# Fitting a helix and a strand to a peptidase C39-like domain

The starting design is a 67-residue minibinder that sits with a helix and a strand against its target, a peptidase C39-like domain-containing protein from Xanthomonadaceae.

Target: MIQRHQLFRHEPHNDIYGDCHRTAIACLMDMEPWRVPHFTQLAATQPGYAWERGVSEFLASHGLCSVDVAFGPGNGVEGVFAYMESRNPGIRYLLGGMSPRGTNHTVIACGGGYEWDPHPDGGFLVGPLSNGHYEITFLLPLSMQLRSAA

Starting binder: MTITINTKKELEEAIDIFSRLAKKAKRRGNDLGYSVYLDILEILKLFYGSFDDDSLSITISVSEPER

The two are predicted to dock like this:
Amino acid sequence: MIQRHQLFRHEPHNDIYGDCHRTAIACLMDMEPWRVPHFTQLAATQPGYAWERGVSEFLASHGLCSVDVAFGPGNGVEGVFAYMESRNPGIRYLLGGMSPRGTNHTVIACGGGYEWDPHPDGGFLVGPLSNGHYEITFLLPLSMQLRSAA
Amino acid sequence: MTITINTKKELEEAIDIFSRLAKKAKRRGNDLGYSVYLDILEILKLFYGSFDDDSLSITISVSEPER
């Protein structure tokens, strides 16, 4: 993993969407953020663009796929971390929740704790996503570091 | 393919599906697909014993790792 900040702050009033999600993907894939499509911006500005398909096609072009897990209402981030701590080999994943800025946000976690916040102001998460869930995403295969060396 | 899992029965069915896909990938020499399906199975099994209808929803996005 490399640590990089997102390129855009979230300014929807100017039709500029924050790119924390694609930046977190880029960090896990050891690449610069501009190498990953800004899926959120594309979905907001291109008619017929399917966000989920765009992500899936990008990952597939690198031999990857994803698994998403939603933790229902009533779970705090500590519950997510306690659950993931049982993995104990330091598995990295995307973690979705509410930022200190009041926006849905994506950070990188490892095992039972935070690892990297793509937002330059930091602060990780203060609550679940606006839908009431914490969501985690695995990029598979988990050994993708060895694949990037090839 | 996208599979959404909301019940323990659906989780059992998904484990069976990905077990069969892993076996197929192994027989065909699809090493990447085999690795991905095994990782999917480990994740599904991780959540199996603690799955309940109020806590988890699992969405699997598989972008055709088969060769």

The binder's second strand pairs with the target's through backbone hydrogen bonds to target S66, D68, A70 and G72. Its second helix lies alongside, running from target P141, over hydrophobic V67, V69 and L140, to Y83 and R87.

Every structure and binding effect here is a computer prediction, not a measurement. Each mutant is built from, and compared with, the best design so far: the incumbent. Changes are always in the binder, and target residues are marked as such.

## The paired strand and the helix beside it

Q: What do S61H and S63E do to complex formation?

A: They are predicted to favour it, and the mutant becomes the incumbent. H61 keeps the backbone pairing with target S66 and adds a hydrogen bond to target D68. E63 still touches target A60 and now hydrogen-bonds to target S56. The longer side chains seem to reach partners the serines could not, though neither can be credited alone.

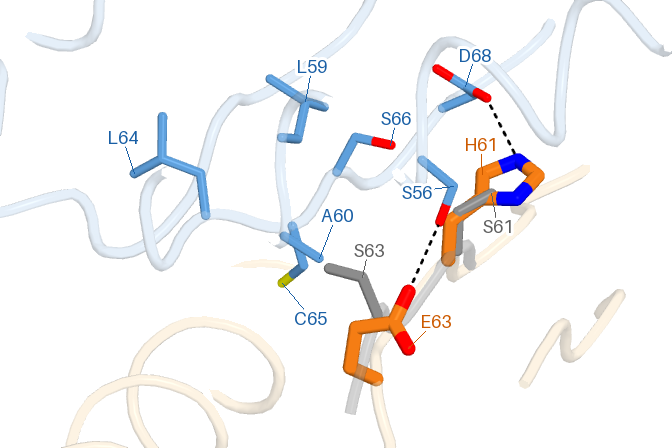
S61H and S63E near target S56, A60, S66 and D68, with old side chains gray, new ones orange and target residues blue. In every panel, a dashed line is a polar contact in that particular model; the description keeps to bonds found in a majority of the models.

Q: Are V36I, L56F and I60V likely to hurt the interaction?

A: No, they are predicted to help, and all three carry forward. Where leucine met only target F71, F56 also reaches target V69 and Y83. I36 rests against target P141, which valine only grazed, and V60 stays on target V67. Fuller hydrophobic packing may explain the shared gain.

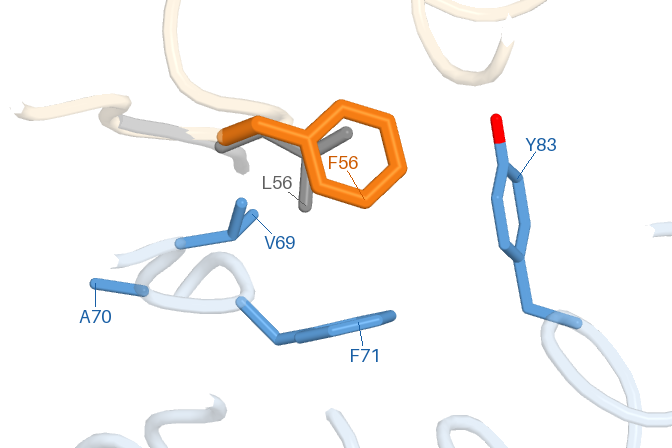
L56F beside target V69, F71 and Y83.

Q: What is the net effect of F47M and F56M?

A: A large predicted loss, so the incumbent stays. M47 keeps target V69 and Y83 but loses target F71 and F138, while M56 loses target V69. Flexible methionines probably fill this aromatic patch less well than flat rings.

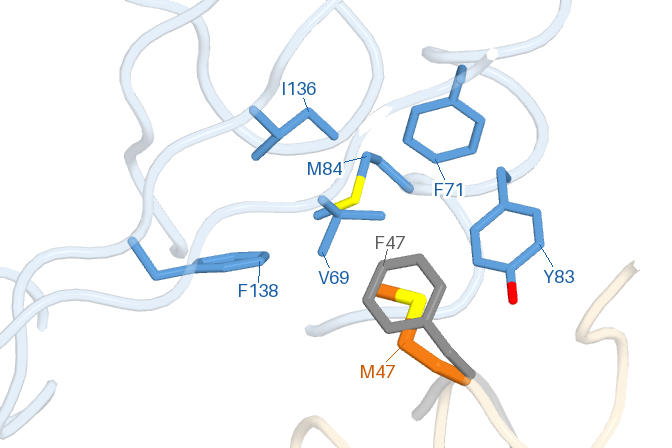
F47M among target V69, F71, Y83 and F138.

## Along the helix and into the loop

Q: How does complex formation respond to D39S and L46Q?

A: It is predicted to improve, making this the new incumbent. Leucine already hydrogen-bonded to target Y83 through its backbone, but Q46 bonds to both target Y83 and N88 while still lying against R87. An amide plausibly suits this polar rim. S39 stays against target L140 and P141 but gives up aspartate's hydrogen bond to the target L142 backbone. Nearby, I36 picks up target L64 and C65.

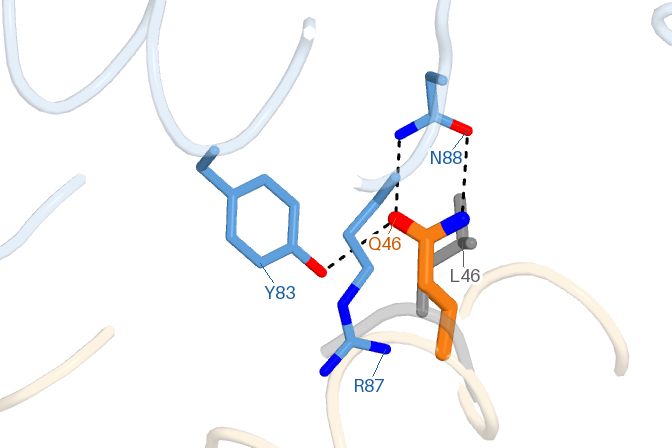
L46Q beside target Y83, R87 and N88.

Q: Would S50D and S55N weaken the interaction?

A: No, predicted binding stays about the same, and neither is kept. D50 replaces serine's hydrogen bond to target R87 with a salt bridge and also bonds to target Y83. Meanwhile Q46 loses its bond to target N88, perhaps offsetting that. N55 keeps the backbone pairing with target G72.

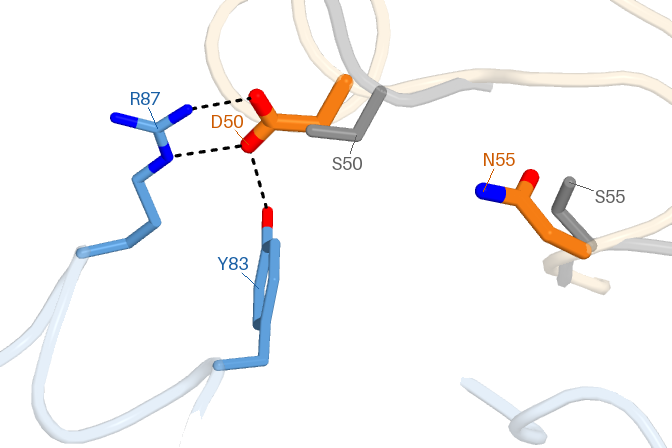
S50D and S55N, shown with target Y83 and R87.

Q: Where do E42A and S50D leave binding overall?

A: With no net predicted effect, so the incumbent stands. Neither E42 nor A42 holds a steady target contact. D50 again pairs with target R87, and Q46 again lets go of target N88.

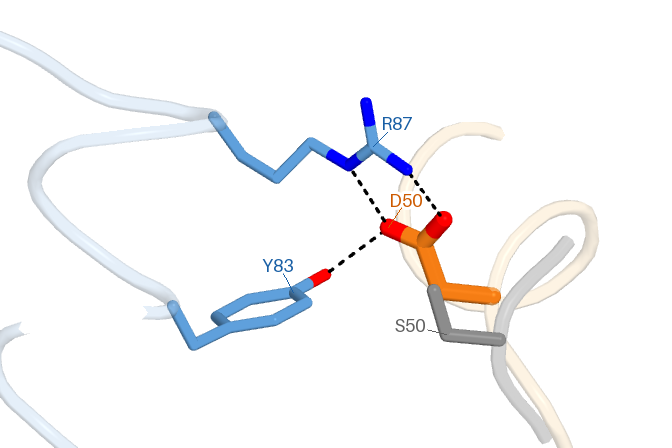
S50D facing target Y83 and R87.

## The helix's hydrophobic face

Q: What should we expect for complex formation with I36V and F47Y?

A: It is predicted to be disfavoured, and both are dropped. The shorter V36 keeps target C65 but loses L64. Y47 keeps target V69 and Y83 but loses F138, and the hydrogen bonds from Q46 to target Y83 and from S50 to target R87 disappear. Tyrosine's hydroxyl may fit this greasy site poorly, though valine could share the blame.

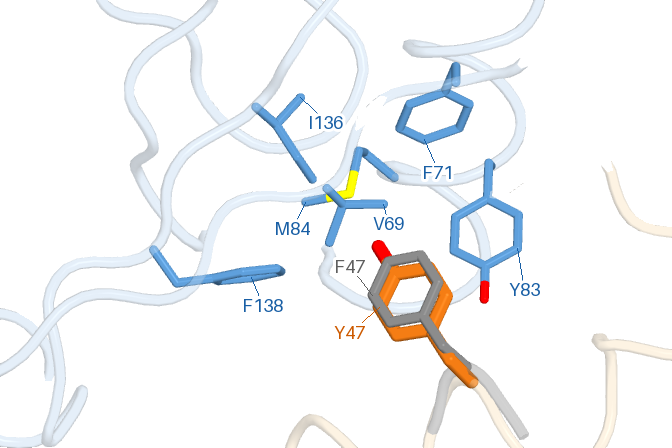
F47Y among target V69, Y83 and F138.

Q: Do I43V, S50D and D54G harm the interaction?

A: Probably not: the prediction holds about level, and the incumbent remains. V43 covers target F138 and L140 as isoleucine did. D50 makes its salt bridge to target R87, while Q46 loses its bond to target Y83. Position 54 only skims target G72 and P73 with either residue.

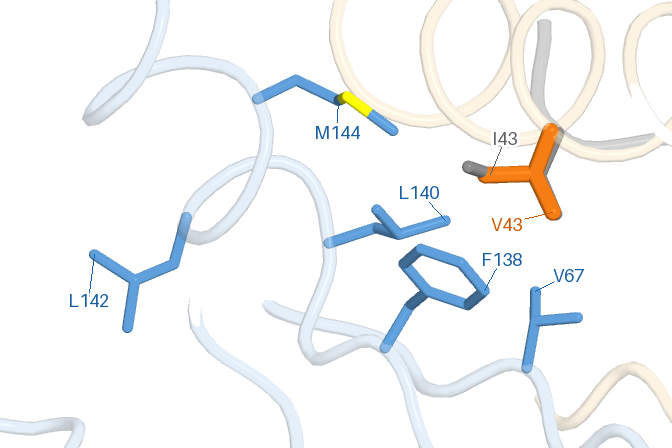
I43V over target F138 and L140.

Q: What do K23E, I43V and S55N add up to?

A: No net change in predicted binding, and none is adopted. Position 23, in the first helix, has no steady target contact with either charge. V43 retains target F138 and L140 and also touches V67, while N55 still pairs with target G72.

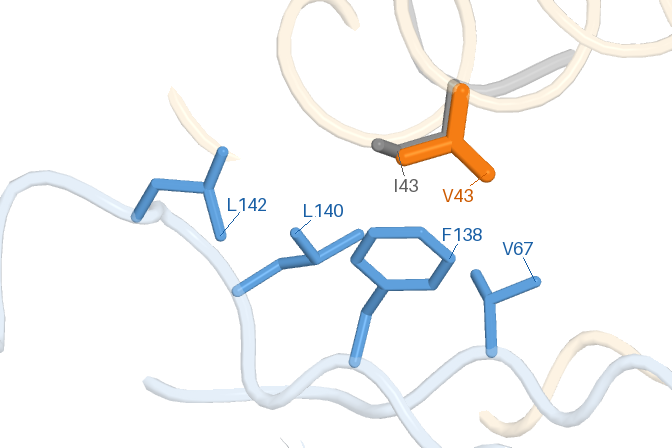
I43V with target V67, F138 and L140.

Q: How does the complex fare with just I43V and S50D?

A: It is predicted to be essentially unaffected, leaving the incumbent in place. V43 preserves isoleucine's contacts, and D50 engages target Y83 and R87. This time Q46 keeps its hydrogen bonds, so their loss cannot fully explain why the salt bridge brings no gain.

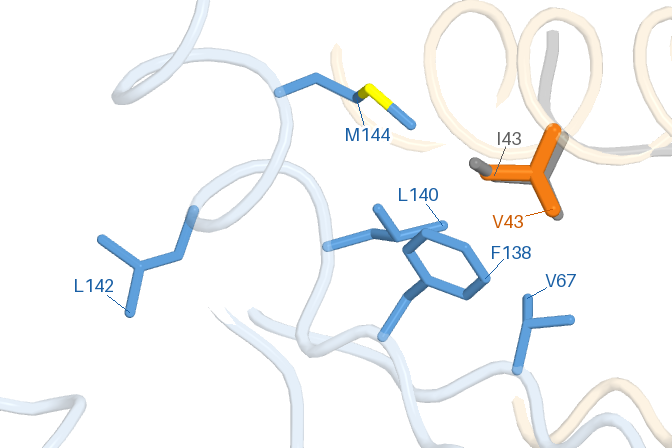
I43V next to target V67, F138 and L140.

## The ends and middle of the interface

Q: Are I36Y and E63D likely to damage the interaction?

A: Yes, severely by the prediction, and both are discarded. Y36 hydrogen-bonds to the backbone of target G63 and L64 and reaches P141, but leaves C65, while binder L32 loses target G63. The shorter D63 keeps its bond to target S56 but no longer lies against target S56, E57 and A60. A bulky ring may crowd this corner, though the changes cannot be separated.

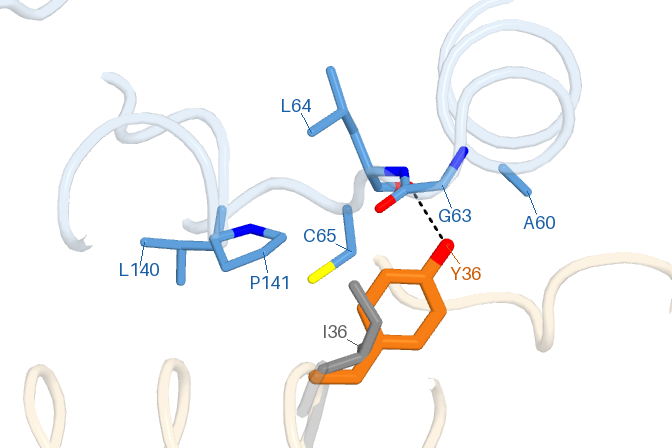
I36Y near target G63, L64, C65 and P141.

Q: What is the net result of S50D, S55N and E64D?

A: Predicted binding is about unchanged, and so is the choice of incumbent. D50 adds its usual contacts with target Y83 and R87, and N55 keeps pairing with target G72. Loop position 64 has no lasting target contact as either acid.

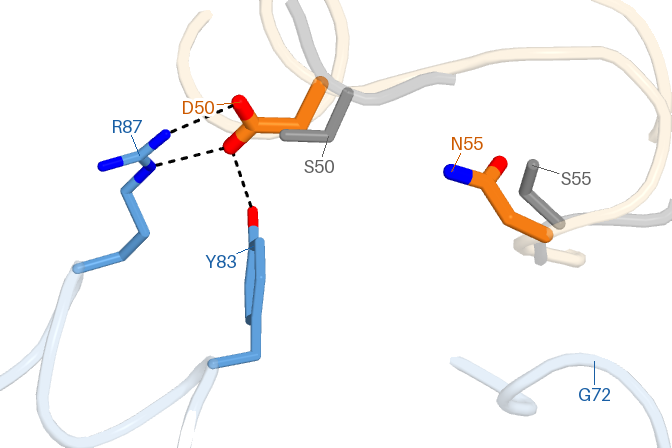
S50D and S55N with target G72, Y83 and R87.

Q: What happens to complex formation with I40E and I43Y?

A: It is predicted to be strongly disfavoured, so neither is kept. In the incumbent, I40 touches target C65 and I43 covers target F138 and L140. The mutant cannot be placed reliably, so its contacts are unknown. Burying a charge and a large ring in this hydrophobic seam is a plausible cause.

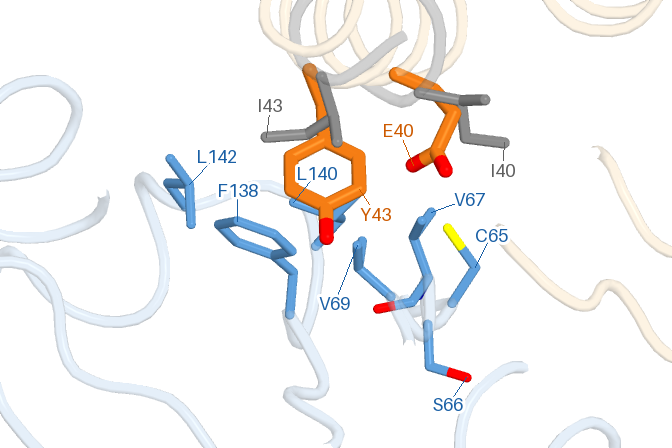
I40E and I43Y laid onto the incumbent's pose, near target C65, V67, F138 and L140.

Q: Would S39W, Q46L and E63K hurt the interaction?

A: Yes, the predicted loss is large, and the incumbent stays. W39 touches target L140 and P141 just as serine did, while neighbouring L32 and I36 lose target G63 and L64, respectively, hinting at crowding. L46 gives up the hydrogen bond to target N88. K63 touches only target A60, losing the bond to target S56. Although glutamate sat close to the like charge of target E57, lysine forms no salt bridge there.

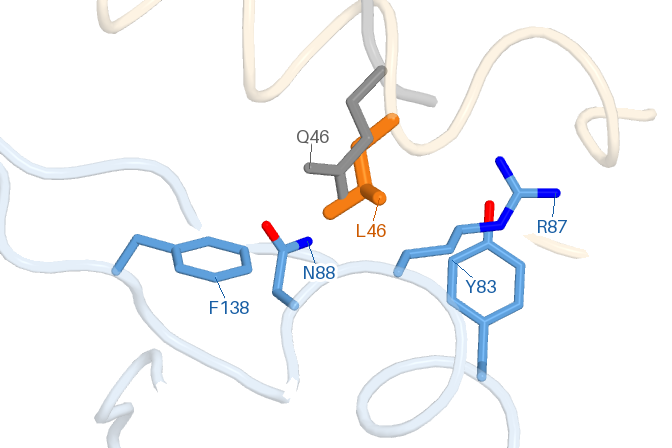
Q46L beside target Y83, R87 and N88.

## The start of the paired strand

Q: On balance, what do F56L and S57I do to binding?

A: There is no net predicted effect, and neither carries forward. L56 keeps target F71 but loses V69, and I57 preserves the backbone pairing with target A70. Unless isoleucine is compensating, the ring at 56 matters less than its contacts suggest.

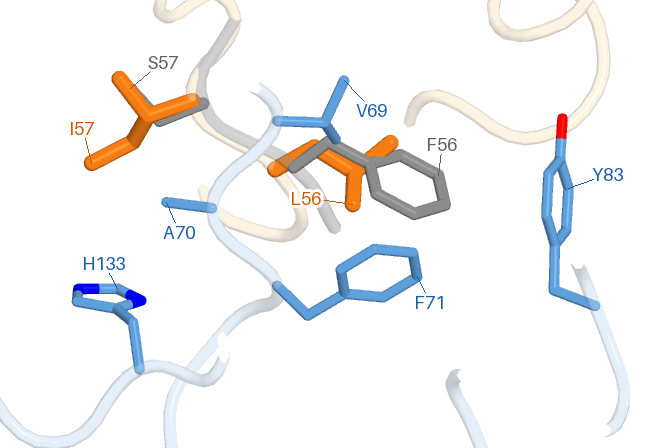
F56L and S57I beside target V69, A70 and F71.

Q: How do T4K, E42A and S55N affect complex formation?

A: They are predicted to leave it about as it was, so the incumbent holds. Positions 4, in the first strand, and 42 have no steady target contact before or after. N55 bonds to target G72 through its backbone, which serine does equally.

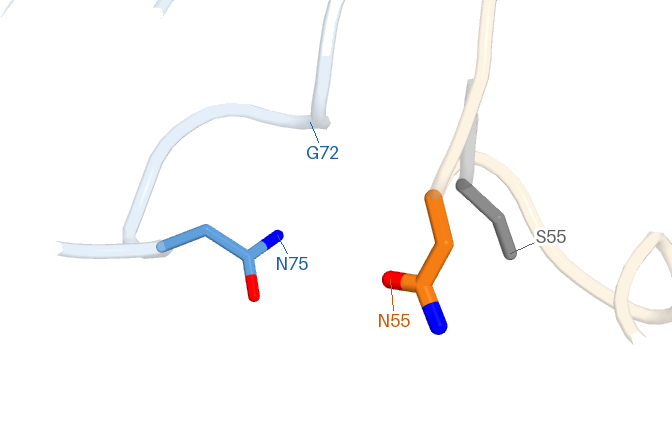
S55N near target G72 and N75.

## What this target wants

The best design overall carries V36I, D39S, L46Q, L56F, I60V, S61H and S63E. It is predicted to bind far better than the start, with a confidently modelled interface.

Final binder: MTITINTKKELEEAIDIFSRLAKKAKRRGNDLGYSIYLSILEILKQFYGSFDDDSFSITVHVEEPER

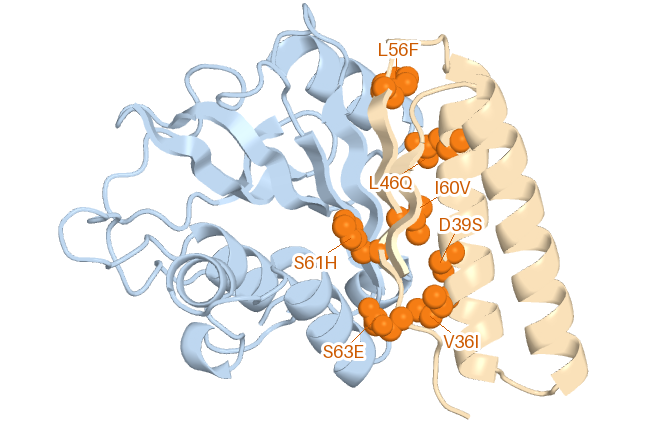
The whole final complex, with the target pale blue, the binder pale orange and side chains that differ from the start as orange spheres.

Because changes came in groups, these preferences are inferences. The predictions favour a binder strand paired with target S66 through G72, beside a hydrophobic helix face. That means phenylalanine at binder 47 against target V69, Y83 and F138, isoleucine at 36 and 40 near target C65, and isoleucine or valine at 43 over target F138 and L140. On the strand, phenylalanine or leucine at 56 covers target F71, with I58 and V60 on target V69 and V67.

At the rim they favour hydrogen bonding: binder Q46 to target Y83 and N88, H61 to target D68, and E63 to target S56, with a small serine at 39. Aspartate at 50 adds a salt bridge without a predicted benefit, and positions 4, 23, 42, 54, 55 and 64 tolerate the changes tried.

The predictions argue against the combinations that put large aromatics at 36, 39 or 43, a charge at 40, methionine or tyrosine at 47, or aspartate or lysine at 63.